# An antibody interface with an SRPBCC family protein

The target is an SRPBCC family protein from Actinomycetes. The binding site lies mostly on its beta strands, where charged and aromatic side chains sit close together, and extends to the amino terminus and nearby loops.

Target sequence: MAEFEREREMPAPAEQVFAVAADVDRLNRWLPGMITVHPAEPPGLDVDVHDPDGDREAPGVLGARRDQLRLEWGRRGSGDYTGWLQVSSAERGTSYATLHLSFHGDQPANHGGHPAEEVERRLGEALDQLAELVAAG

The binder is an antibody Fv, made of heavy-chain and light-chain variable domains.

Starting design: VH: EVQLQESGPGLAKPSQTLSLTCSVTGSDITSDTWNWIRKFPGNKLEYMGYIDLDGDTYYNPSLKSQISITRDTSKNHYYLQLNSVTTEDTATYYCARQELTGPGMDVWGTGTTVTVSS VL: DIVLTQSPASLPVSLGQRATISCRASKSNPNNRIIPVHWYQQKPGQPPKPLIYLTSNLASGVPARFSGSGSGTDFTLNIHPVEEEDAATYYCQHYNIKPKTFGGGTKLEIK

Predicted complex (target, then binder):
């Protein structure tokens, strides 16, 4: 599999950042551009992950562990994908977020090159969008 | 409940190939990432490498000419092979799982000690 | 390669006091980003156990007297109050940059 991970400092306490990140109405505004969340019946949200340069969908479920400041999505034991966001406390009134995506099986990102570089760019952009949402308030 | 157990020879001679087994119960090894770590005398830890759910491997560059990690999915085992060992490979060897949704290695085996001596 | 330097190597502490363990990375990311660390606890005769993930997040079942913090390349594990069962060796690890290097360890001893 190929693993991709990025970190970014966030301009708010960890609990506030997580509340913004986990807001179902704002998930599509910050999640990496290859991820789309669809409304679904409780307990979760349907999640589609697209290959970086393709249109292949990989359905899954997104869940929040609020007491751990953690979002997780994907299918356990699946050959498709896994993702998570973890918010961590930093010094005085700040935090950072770590965003992870991994791609399993025969997917373009697993072979490096342009698809892998595109995933890395989209992770950085997603964290920048999250920081902007947190700053707006 | 996921459990991991290492097994190996206990003693090896310099220049031999060291072969270790991690037996996994309570989880399918095609589901997560499966690691090898060793602890030297003096308590220093070294990350050695992994085999993931796809069967893809990563090896620490310091070991890549010696190390091989493989699996047998029908037995739910994964293996460490370390070629051309020296006395500096004397260590306690651990296997450990990293759950795909988890940020770190959450379940470890109990360890197996290997002494490499003449 | 990133080297993780832990200090002190040996830390004697009295019951009920605060123990502070330091982990320093030899470099930051090229974009001055945080290099998050994990903390593991290893008691004598046992395998390492996860203690803290991603600098500050307690692993399941870890008591609140453990805490982690850090910024840039400098990370701290705090134990307050120290209890007898905390006698162990503590390791930091950066896992998100290969080769997933461990720190040299800090042995906590109860006076």
């Amino acid at each position: 599999m190929a693993e991709f991970e990025r970190e970014r400092e966030m301009p708010a306490p960890a609990e506030q950042v997580f509340a913004v990140a986990a807001d179902v109405d704002r998930l599509n505004r910050w999640l990496p551009g290859m991820i789309t969340v669809h409304p679904a019946e409780p307990p979760g949200l349907d999640v589609d992950v697209h290959d970086p340069d393709g249109d292949r969908e990989a359905p899954g479920v997104l869940g929040a562990r609020r007491d751990q400041l953690r979002l997780e999505w994907g299918r356990r034991g699946s050959g498709d994908y896994t993702g998570w966001l973890q918010v961590s406390s930093a010094e005085r009134g700040t935090s950072y977020a770590t965003l992870h995506l991994s791609f399993h099986g025969d997917q373009p990102a697993n072979h490096g090159g342009h698809p892998a570089e595109e995933v890395e760019r989209r992770l950085g952009e997603a964290l920048d969008q999250l920081a902007e949402l947190v700053a707006a308030g | 409940e996921v459990q991991l157990q290492e097994s190996g020879p206990g003693l090896a001679k310099p220049s031999q190939t060291l072969s270790l087994t991690c037996s996994v119960t309570g989880s399918d090894i095609t589901s997560d990432t499966w690691n090898w770590i060793r602890k030297f005398p003096g308590n220093k830890l070294e990350y050695m490498g992994y085999i993931d759910l796809d069967g893809d491997t990563y090896y620490n560059p310091s070991l890549k000419s010696q190390i091989s990690i493989t699996r047998d999915t029908s037995k739910n085992h994964y293996y460490l092979q370390l070629n051309s060992v020296t006395t500096e490979d004397t260590a306690t060897y651990y296997c450990a799982r990293q759950e795909l949704t988890g940020p770190g290695m959450d379940v470890w085996g109990t360890g197996t000690t290997v002494t490499v001596s003449s | 390669d990133i080297v993780l330097t832990q200090s002190p190597a040996s830390l004697p502490v009295s019951l009920g006091q605060r123990a502070t363990i330091s982990c320093r990375a030899s470099k930051s990311n090229p974009n001055n980003r945080i290099i998050p660390v994990h903390w593991y606890q290893q008691k004598p005769g046992q395998p390492p156990k996860p203690l803290i993930y991603l600098t500050s997040n307690l692993a399941s079942g870890v008591p609140a007297r453990f805490s982690g913090s850090g910024s840039g390349t400098d990370f701290t594990l705090n134990i307050h109050p120290v209890e007898e069962e905390d006698a162990a060796t503590y390791y930091c690890q950066h896992y998100n940059i290969k080769p997933k290097t461990f720190g040299g360890g800090t042995k906590l001893e109860i006076k």

Residues are numbered sequentially along each chain, not by an antibody convention. All structures and outcomes here are computed predictions, plausible but unverified by measurement. Each candidate is made from, and compared with, the working design, meaning the best one so far.

## CDR-H3 and CDR-L1

What happens on changing heavy-chain leucine 100 to serine, when this CDR-H3 leucine rests against the target's Met1, Thr82 and His104?

Predicted affinity is much lower, and the mutation is dropped. Serine only grazes target Thr82, and three light-chain residues, Pro36, Leu54 and Thr55, lose contact with target Tyr96. A small polar side chain probably cannot fill the space that leucine occupies.

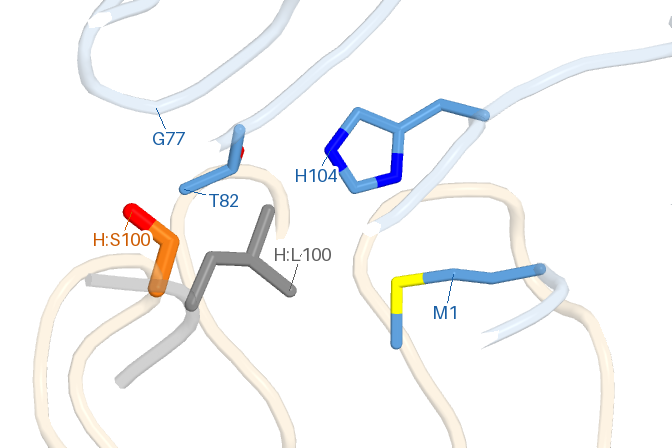
Heavy-chain leucine 100 to serine, with the old side chain gray, the new one orange, and target Met1, Gly77, Thr82 and His104 blue. Only one of the repeated predictions is pictured each time, with dashes for its possible hydrogen bonds; the text counts only contacts that most of the models share.

In CDR-L1, light-chain Arg33 lies against target Arg6, bringing two positive charges together. How does mutating light-chain arginine 33 to glutamate affect the complex?

The candidate is predicted to bind far worse and is set aside. It has no reliable placement on the target, so contacts cannot explain the result. One possibility is that the target's Glu5 and Glu7, which flank Arg6, repel the new acid.

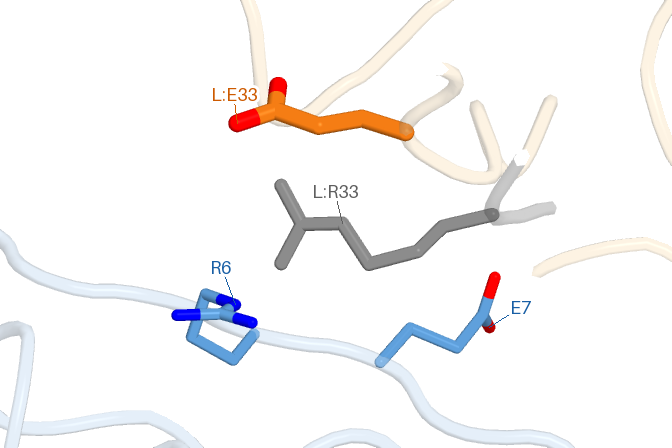
Light-chain arginine 33 to glutamate, beside target Arg6 and Glu7.

Suppose the mutation is heavy-chain leucine 100 to histidine. How does a ring compare with the leucine that touches target Met1, Thr82 and His104?

Predicted affinity is lower, though the drop is smaller than with serine, and leucine stays. Histidine keeps the contact with target Thr82 but loses Met1 and His104. Light-chain Asn57 gains a hydrogen bond to the backbone of target Val87, while the same contacts with target Tyr96 disappear. Bulk seems to count for something here, but leucine's nonpolar, branched shape apparently fits better.

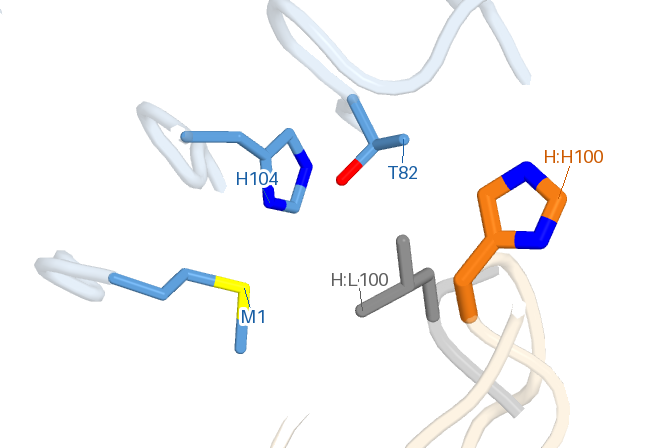
Heavy-chain leucine 100 to histidine, among target Met1, Thr82 and His104.

Heavy-chain Gly102 in CDR-H3 just brushes target Arg70, and light-chain Ile34 in CDR-L1 leans on target Tyr96. What follows from changing glycine 102 to arginine together with isoleucine 34 to valine?

The pair is predicted to be neutral and is not kept. The new arginine forms a salt bridge with target Glu72 and a hydrogen bond with Gln68, but it also approaches the target's Arg65 and Arg70, so attraction and repulsion may cancel. Valine still touches target Tyr96. The other light-chain contacts with that tyrosine are lost again, which suggests that their loss alone does not explain the results at heavy-chain position 100.

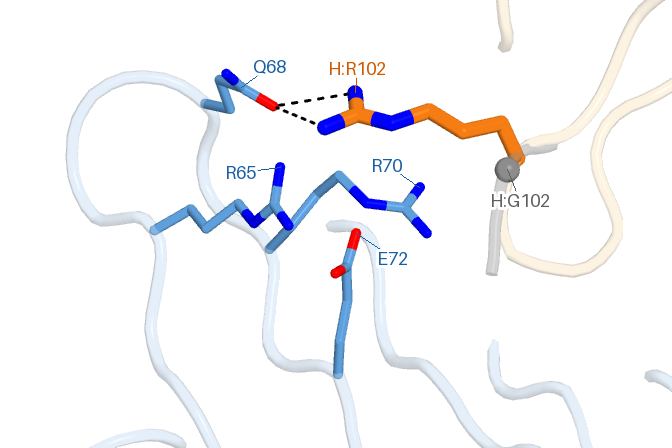
Heavy-chain glycine 102 to arginine, with target Arg65, Gln68, Arg70 and Glu72.

## CDR-H2, CDR-L2 and the ends of CDR-H3

Heavy-chain Asp54 in CDR-H2 hydrogen-bonds to the target backbone at Met1 and Gly105 and touches His104. Light-chain Ser56 in CDR-L2 bonds to the backbone of target Ser89. What is the effect of changing aspartate 54 to methionine and serine 56 to aspartate?

The combination is predicted to be strongly deleterious, so the working design stands. No dependable bound arrangement emerges. Methionine cannot reproduce a carboxylate's hydrogen bonds, which is a plausible cause, but either mutation could be responsible.

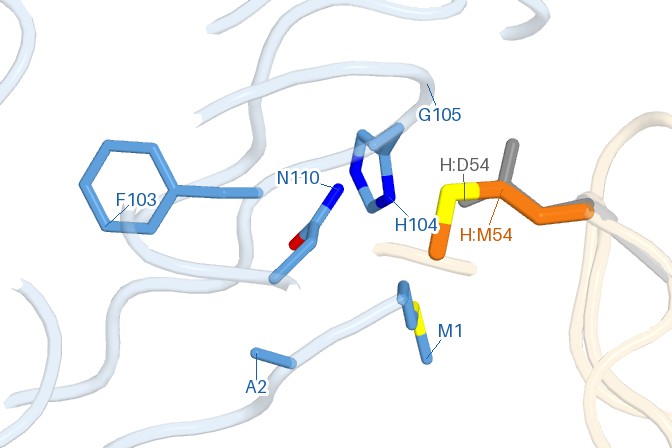
Heavy-chain aspartate 54 to methionine, overlaid on the earlier design's pose near target Met1, His104 and Gly105.

Heavy-chain Arg97, at the base of CDR-H3, makes no lasting contact with the target. Does changing arginine 97 to aspartate matter?

This candidate is predicted to bind worse and is discarded. Aspartate makes no lasting contact either, and the contacts lost with target Tyr96 are those that the neutral candidate also lost. The interface therefore offers no clear explanation, although reversing a charge here might alter the loop's shape.

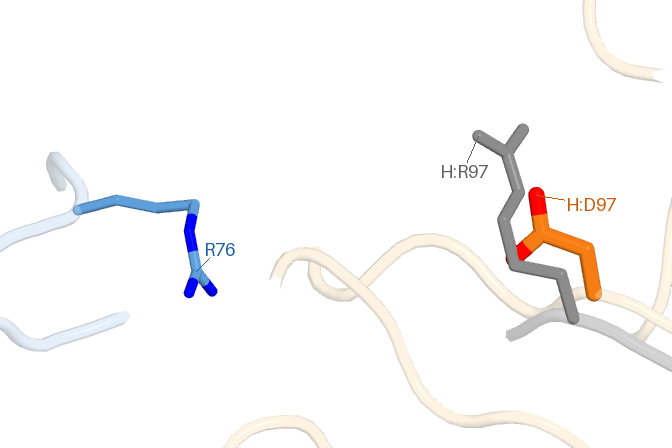
Heavy-chain arginine 97 to aspartate, shown with target Arg76.

Further along CDR-H3, a proline sits against target Trp84. How does the design respond to changing heavy-chain proline 103 to glycine?

Predicted affinity is far lower, and proline is retained. The candidate cannot be positioned on the target with confidence. Proline offers a nonpolar ring to the tryptophan and restricts the backbone, so glycine probably gives up both packing and rigidity.

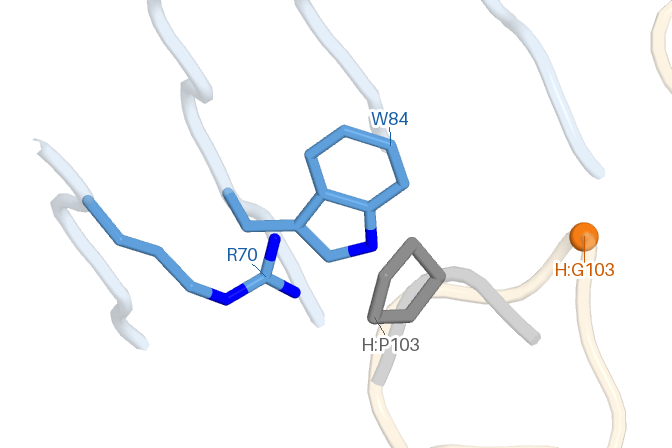
Heavy-chain proline 103 to glycine, overlaid on the earlier design's pose beside target Arg70 and Trp84.

## The loops over the target's strands

A proline in CDR-L1 touches target Glu7 and Tyr96. What comes of changing light-chain proline 36 to phenylalanine?

Predicted affinity is higher, and the mutation enters the working design. Phenylalanine touches the same two residues, perhaps covering them more fully with its larger ring. Its neighbours adjust as well: light-chain Arg33 leaves target Arg6 to lie against Glu7 and form a salt bridge with Glu5, and the backbone of light-chain Ile34 bonds to target Glu7. These gains appear to outweigh the loss of backbone hydrogen bonds from light-chain Leu54 to target Ser88 and Tyr96.

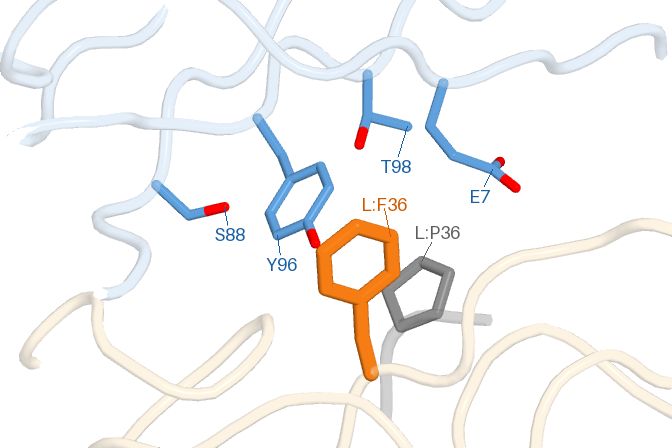
Light-chain proline 36 to phenylalanine, with target Glu7, Ser88, Tyr96 and Thr98.

Heavy-chain Gly102 now skims target Arg70 and Trp84, while light-chain Ser56 still bonds to the backbone of target Ser89. How does a candidate fare with glycine 102 to tyrosine and serine 56 to glycine?

It is predicted to bind much worse, and neither mutation is kept. Its placement is too uncertain to show contacts. Glycine removes the serine hydroxyl, and a rigid tyrosine might crowd a space that tolerated flexible arginine, but the two effects cannot be separated.

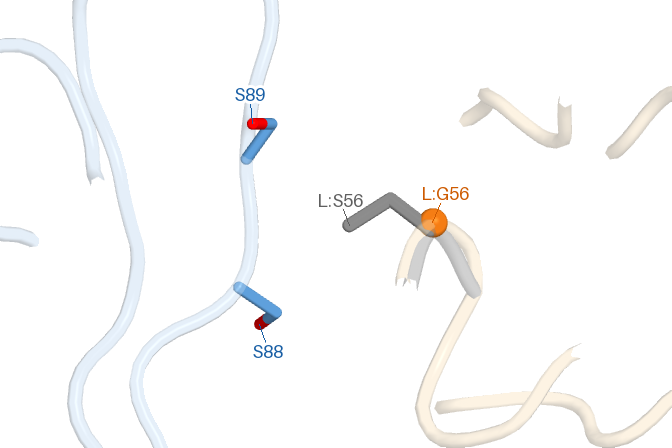
Light-chain serine 56 to glycine, overlaid on the earlier design's pose next to target Ser88 and Ser89.

Light-chain Asn32 in CDR-L1 has no persistent target contact, whereas light-chain Tyr95 in CDR-L3 hydrogen-bonds to target Glu5 and rests against it and Trp84. What do asparagine 32 to arginine and tyrosine 95 to histidine do together?

They are predicted to be beneficial, and both join light-chain Phe36 in the working design. Histidine preserves the tyrosine's contacts, and arginine finds no regular partner. New hydrogen bonds link light-chain Asn96 to target Glu5 and light-chain Asn57 to target Ser88. The smaller ring may let the loop settle closer, or the added positive charge may suit this acidic patch from a distance. Neither mutation can be credited alone.

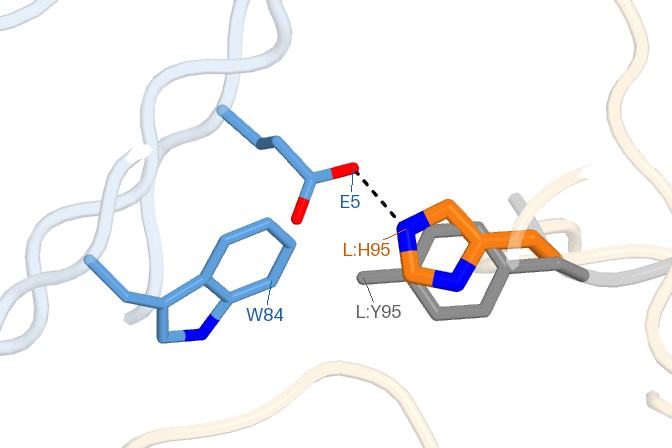
Light-chain tyrosine 95 to histidine, beside target Glu5 and Trp84.

## Around the target's amino terminus and CDR-L2

Heavy-chain Asp54 still bonds to the target backbone at Met1 and Gly105, and it touches Met1 and His104. What if the only change is aspartate 54 to leucine?

Predicted affinity is much lower, so aspartate remains. No trustworthy complex is obtained. Leucine is similar in size, but its side chain cannot accept hydrogen bonds. This points to the polar contacts as the important feature and fits the earlier methionine result.

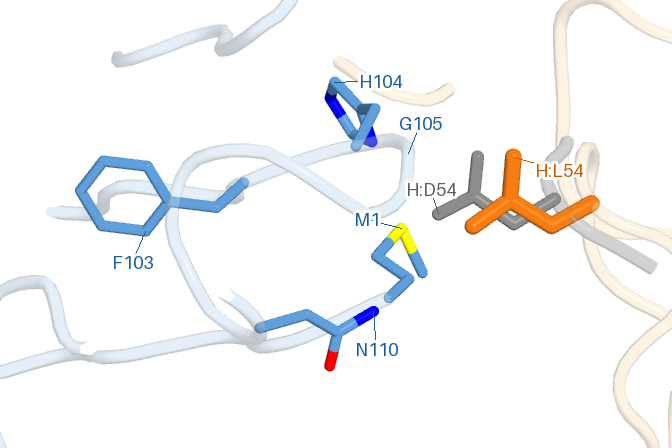
Heavy-chain aspartate 54 to leucine, near target Met1, Phe103, His104 and Gly105.

Light-chain Ser56 bonds to the backbone of target Ser89, and light-chain His95 bonds to target Glu5 while touching it and Trp84. What results from changing serine 56 to asparagine and histidine 95 to methionine?

The pair is predicted to be highly deleterious and is left out. Asparagine maintains the backbone bond, but methionine has no stable contact, and light-chain Asn96 loses its bond to target Glu5. The methionine is thus the likelier cause, although it is not tested alone.

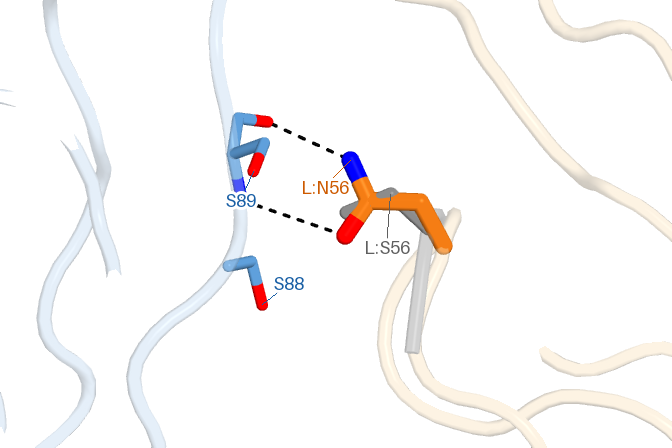
Light-chain serine 56 to asparagine, with target Ser88 and Ser89.

Light-chain Tyr53, in the framework, lightly touches target Arg70, and light-chain Ser60 in CDR-L2 just reaches target Gln68. How do tyrosine 53 to phenylalanine and serine 60 to proline affect the design?

Predicted affinity is essentially unchanged, and the working design stays as it is. Proline settles against target Gln68, phenylalanine makes no consistent contact, and light-chain Arg33 again comes near the positive charge of target Arg6. Small gains and losses may balance.

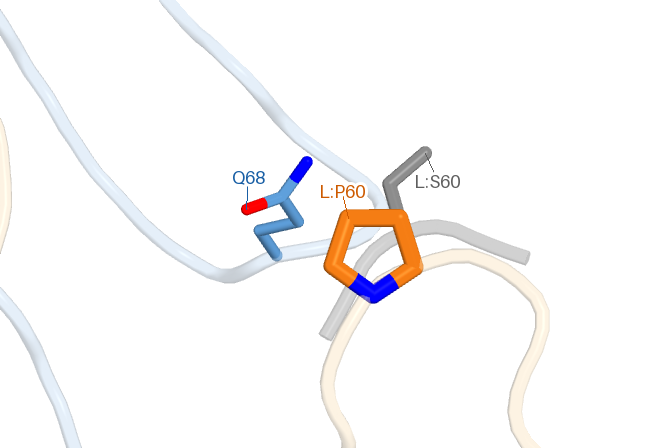
Light-chain serine 60 to proline, beside target Gln68.

In CDR-H1, a threonine makes only glancing contact with target Met1. What does changing heavy-chain threonine 33 to lysine do?

The mutation is predicted to be neutral and is not adopted. Lysine lies along target Met1 and forms a salt bridge with Glu3, and light-chain Leu54 regains its backbone bond to target Ser88. The salt bridge may only repay the cost of ordering a flexible side chain and stripping water from the charges.

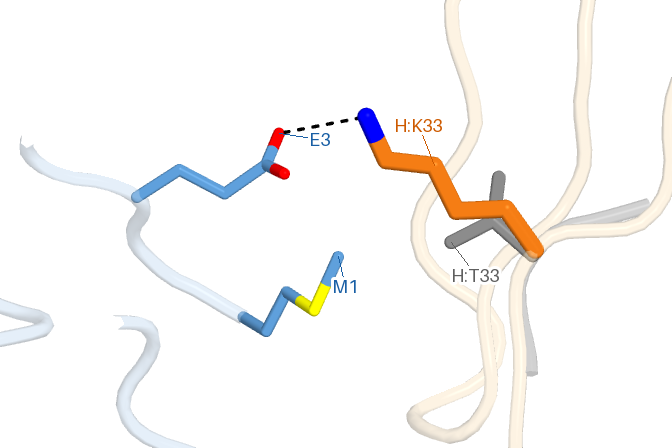
Heavy-chain threonine 33 to lysine, with target Met1 and Glu3.

## The whole interface

The best design is predicted to bind better than the starting one. Its three mutations are all in the light chain: asparagine 32 to arginine, proline 36 to phenylalanine and tyrosine 95 to histidine.

Final design: VH: EVQLQESGPGLAKPSQTLSLTCSVTGSDITSDTWNWIRKFPGNKLEYMGYIDLDGDTYYNPSLKSQISITRDTSKNHYYLQLNSVTTEDTATYYCARQELTGPGMDVWGTGTTVTVSS VL: DIVLTQSPASLPVSLGQRATISCRASKSNPNRRIIFVHWYQQKPGQPPKPLIYLTSNLASGVPARFSGSGSGTDFTLNIHPVEEEDAATYYCQHHNIKPKTFGGGTKLEIK

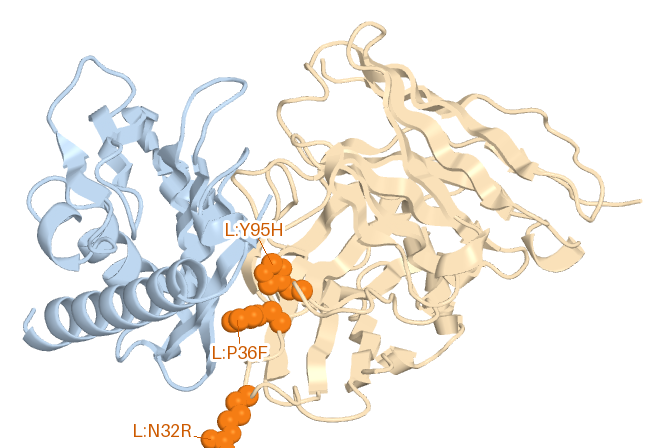
The final complex, with the target pale blue, the binder pale orange, and side chains that differ from the start as orange spheres.

On the heavy chain, the predictions favor aspartate at 54, which joins Asp52 and Asp56 in bonding to the backbone of target Met1. They also favor nonpolar leucine at 100 against target Met1 and Thr82, and rigid proline at 103 against target Trp84.

On the light chain, they favor an aromatic ring at 36 over target Glu7 and Tyr96, and a hydrogen-bonding ring at 95 beside target Glu5 and Trp84, with histidine introduced only alongside light-chain Arg32. The polar light-chain residues Ser56 and Asn57 hold the target strand from Val87 to Ser89.

The predictions argue against hydrophobic replacements for heavy-chain Asp54 and probably light-chain His95, polar replacements for heavy-chain Leu100, and glycine in place of heavy-chain Pro103. They also disfavor acids in place of light-chain Arg33 or heavy-chain Arg97. Candidates with added salt bridges from heavy-chain positions 33 or 102 show no predicted gain.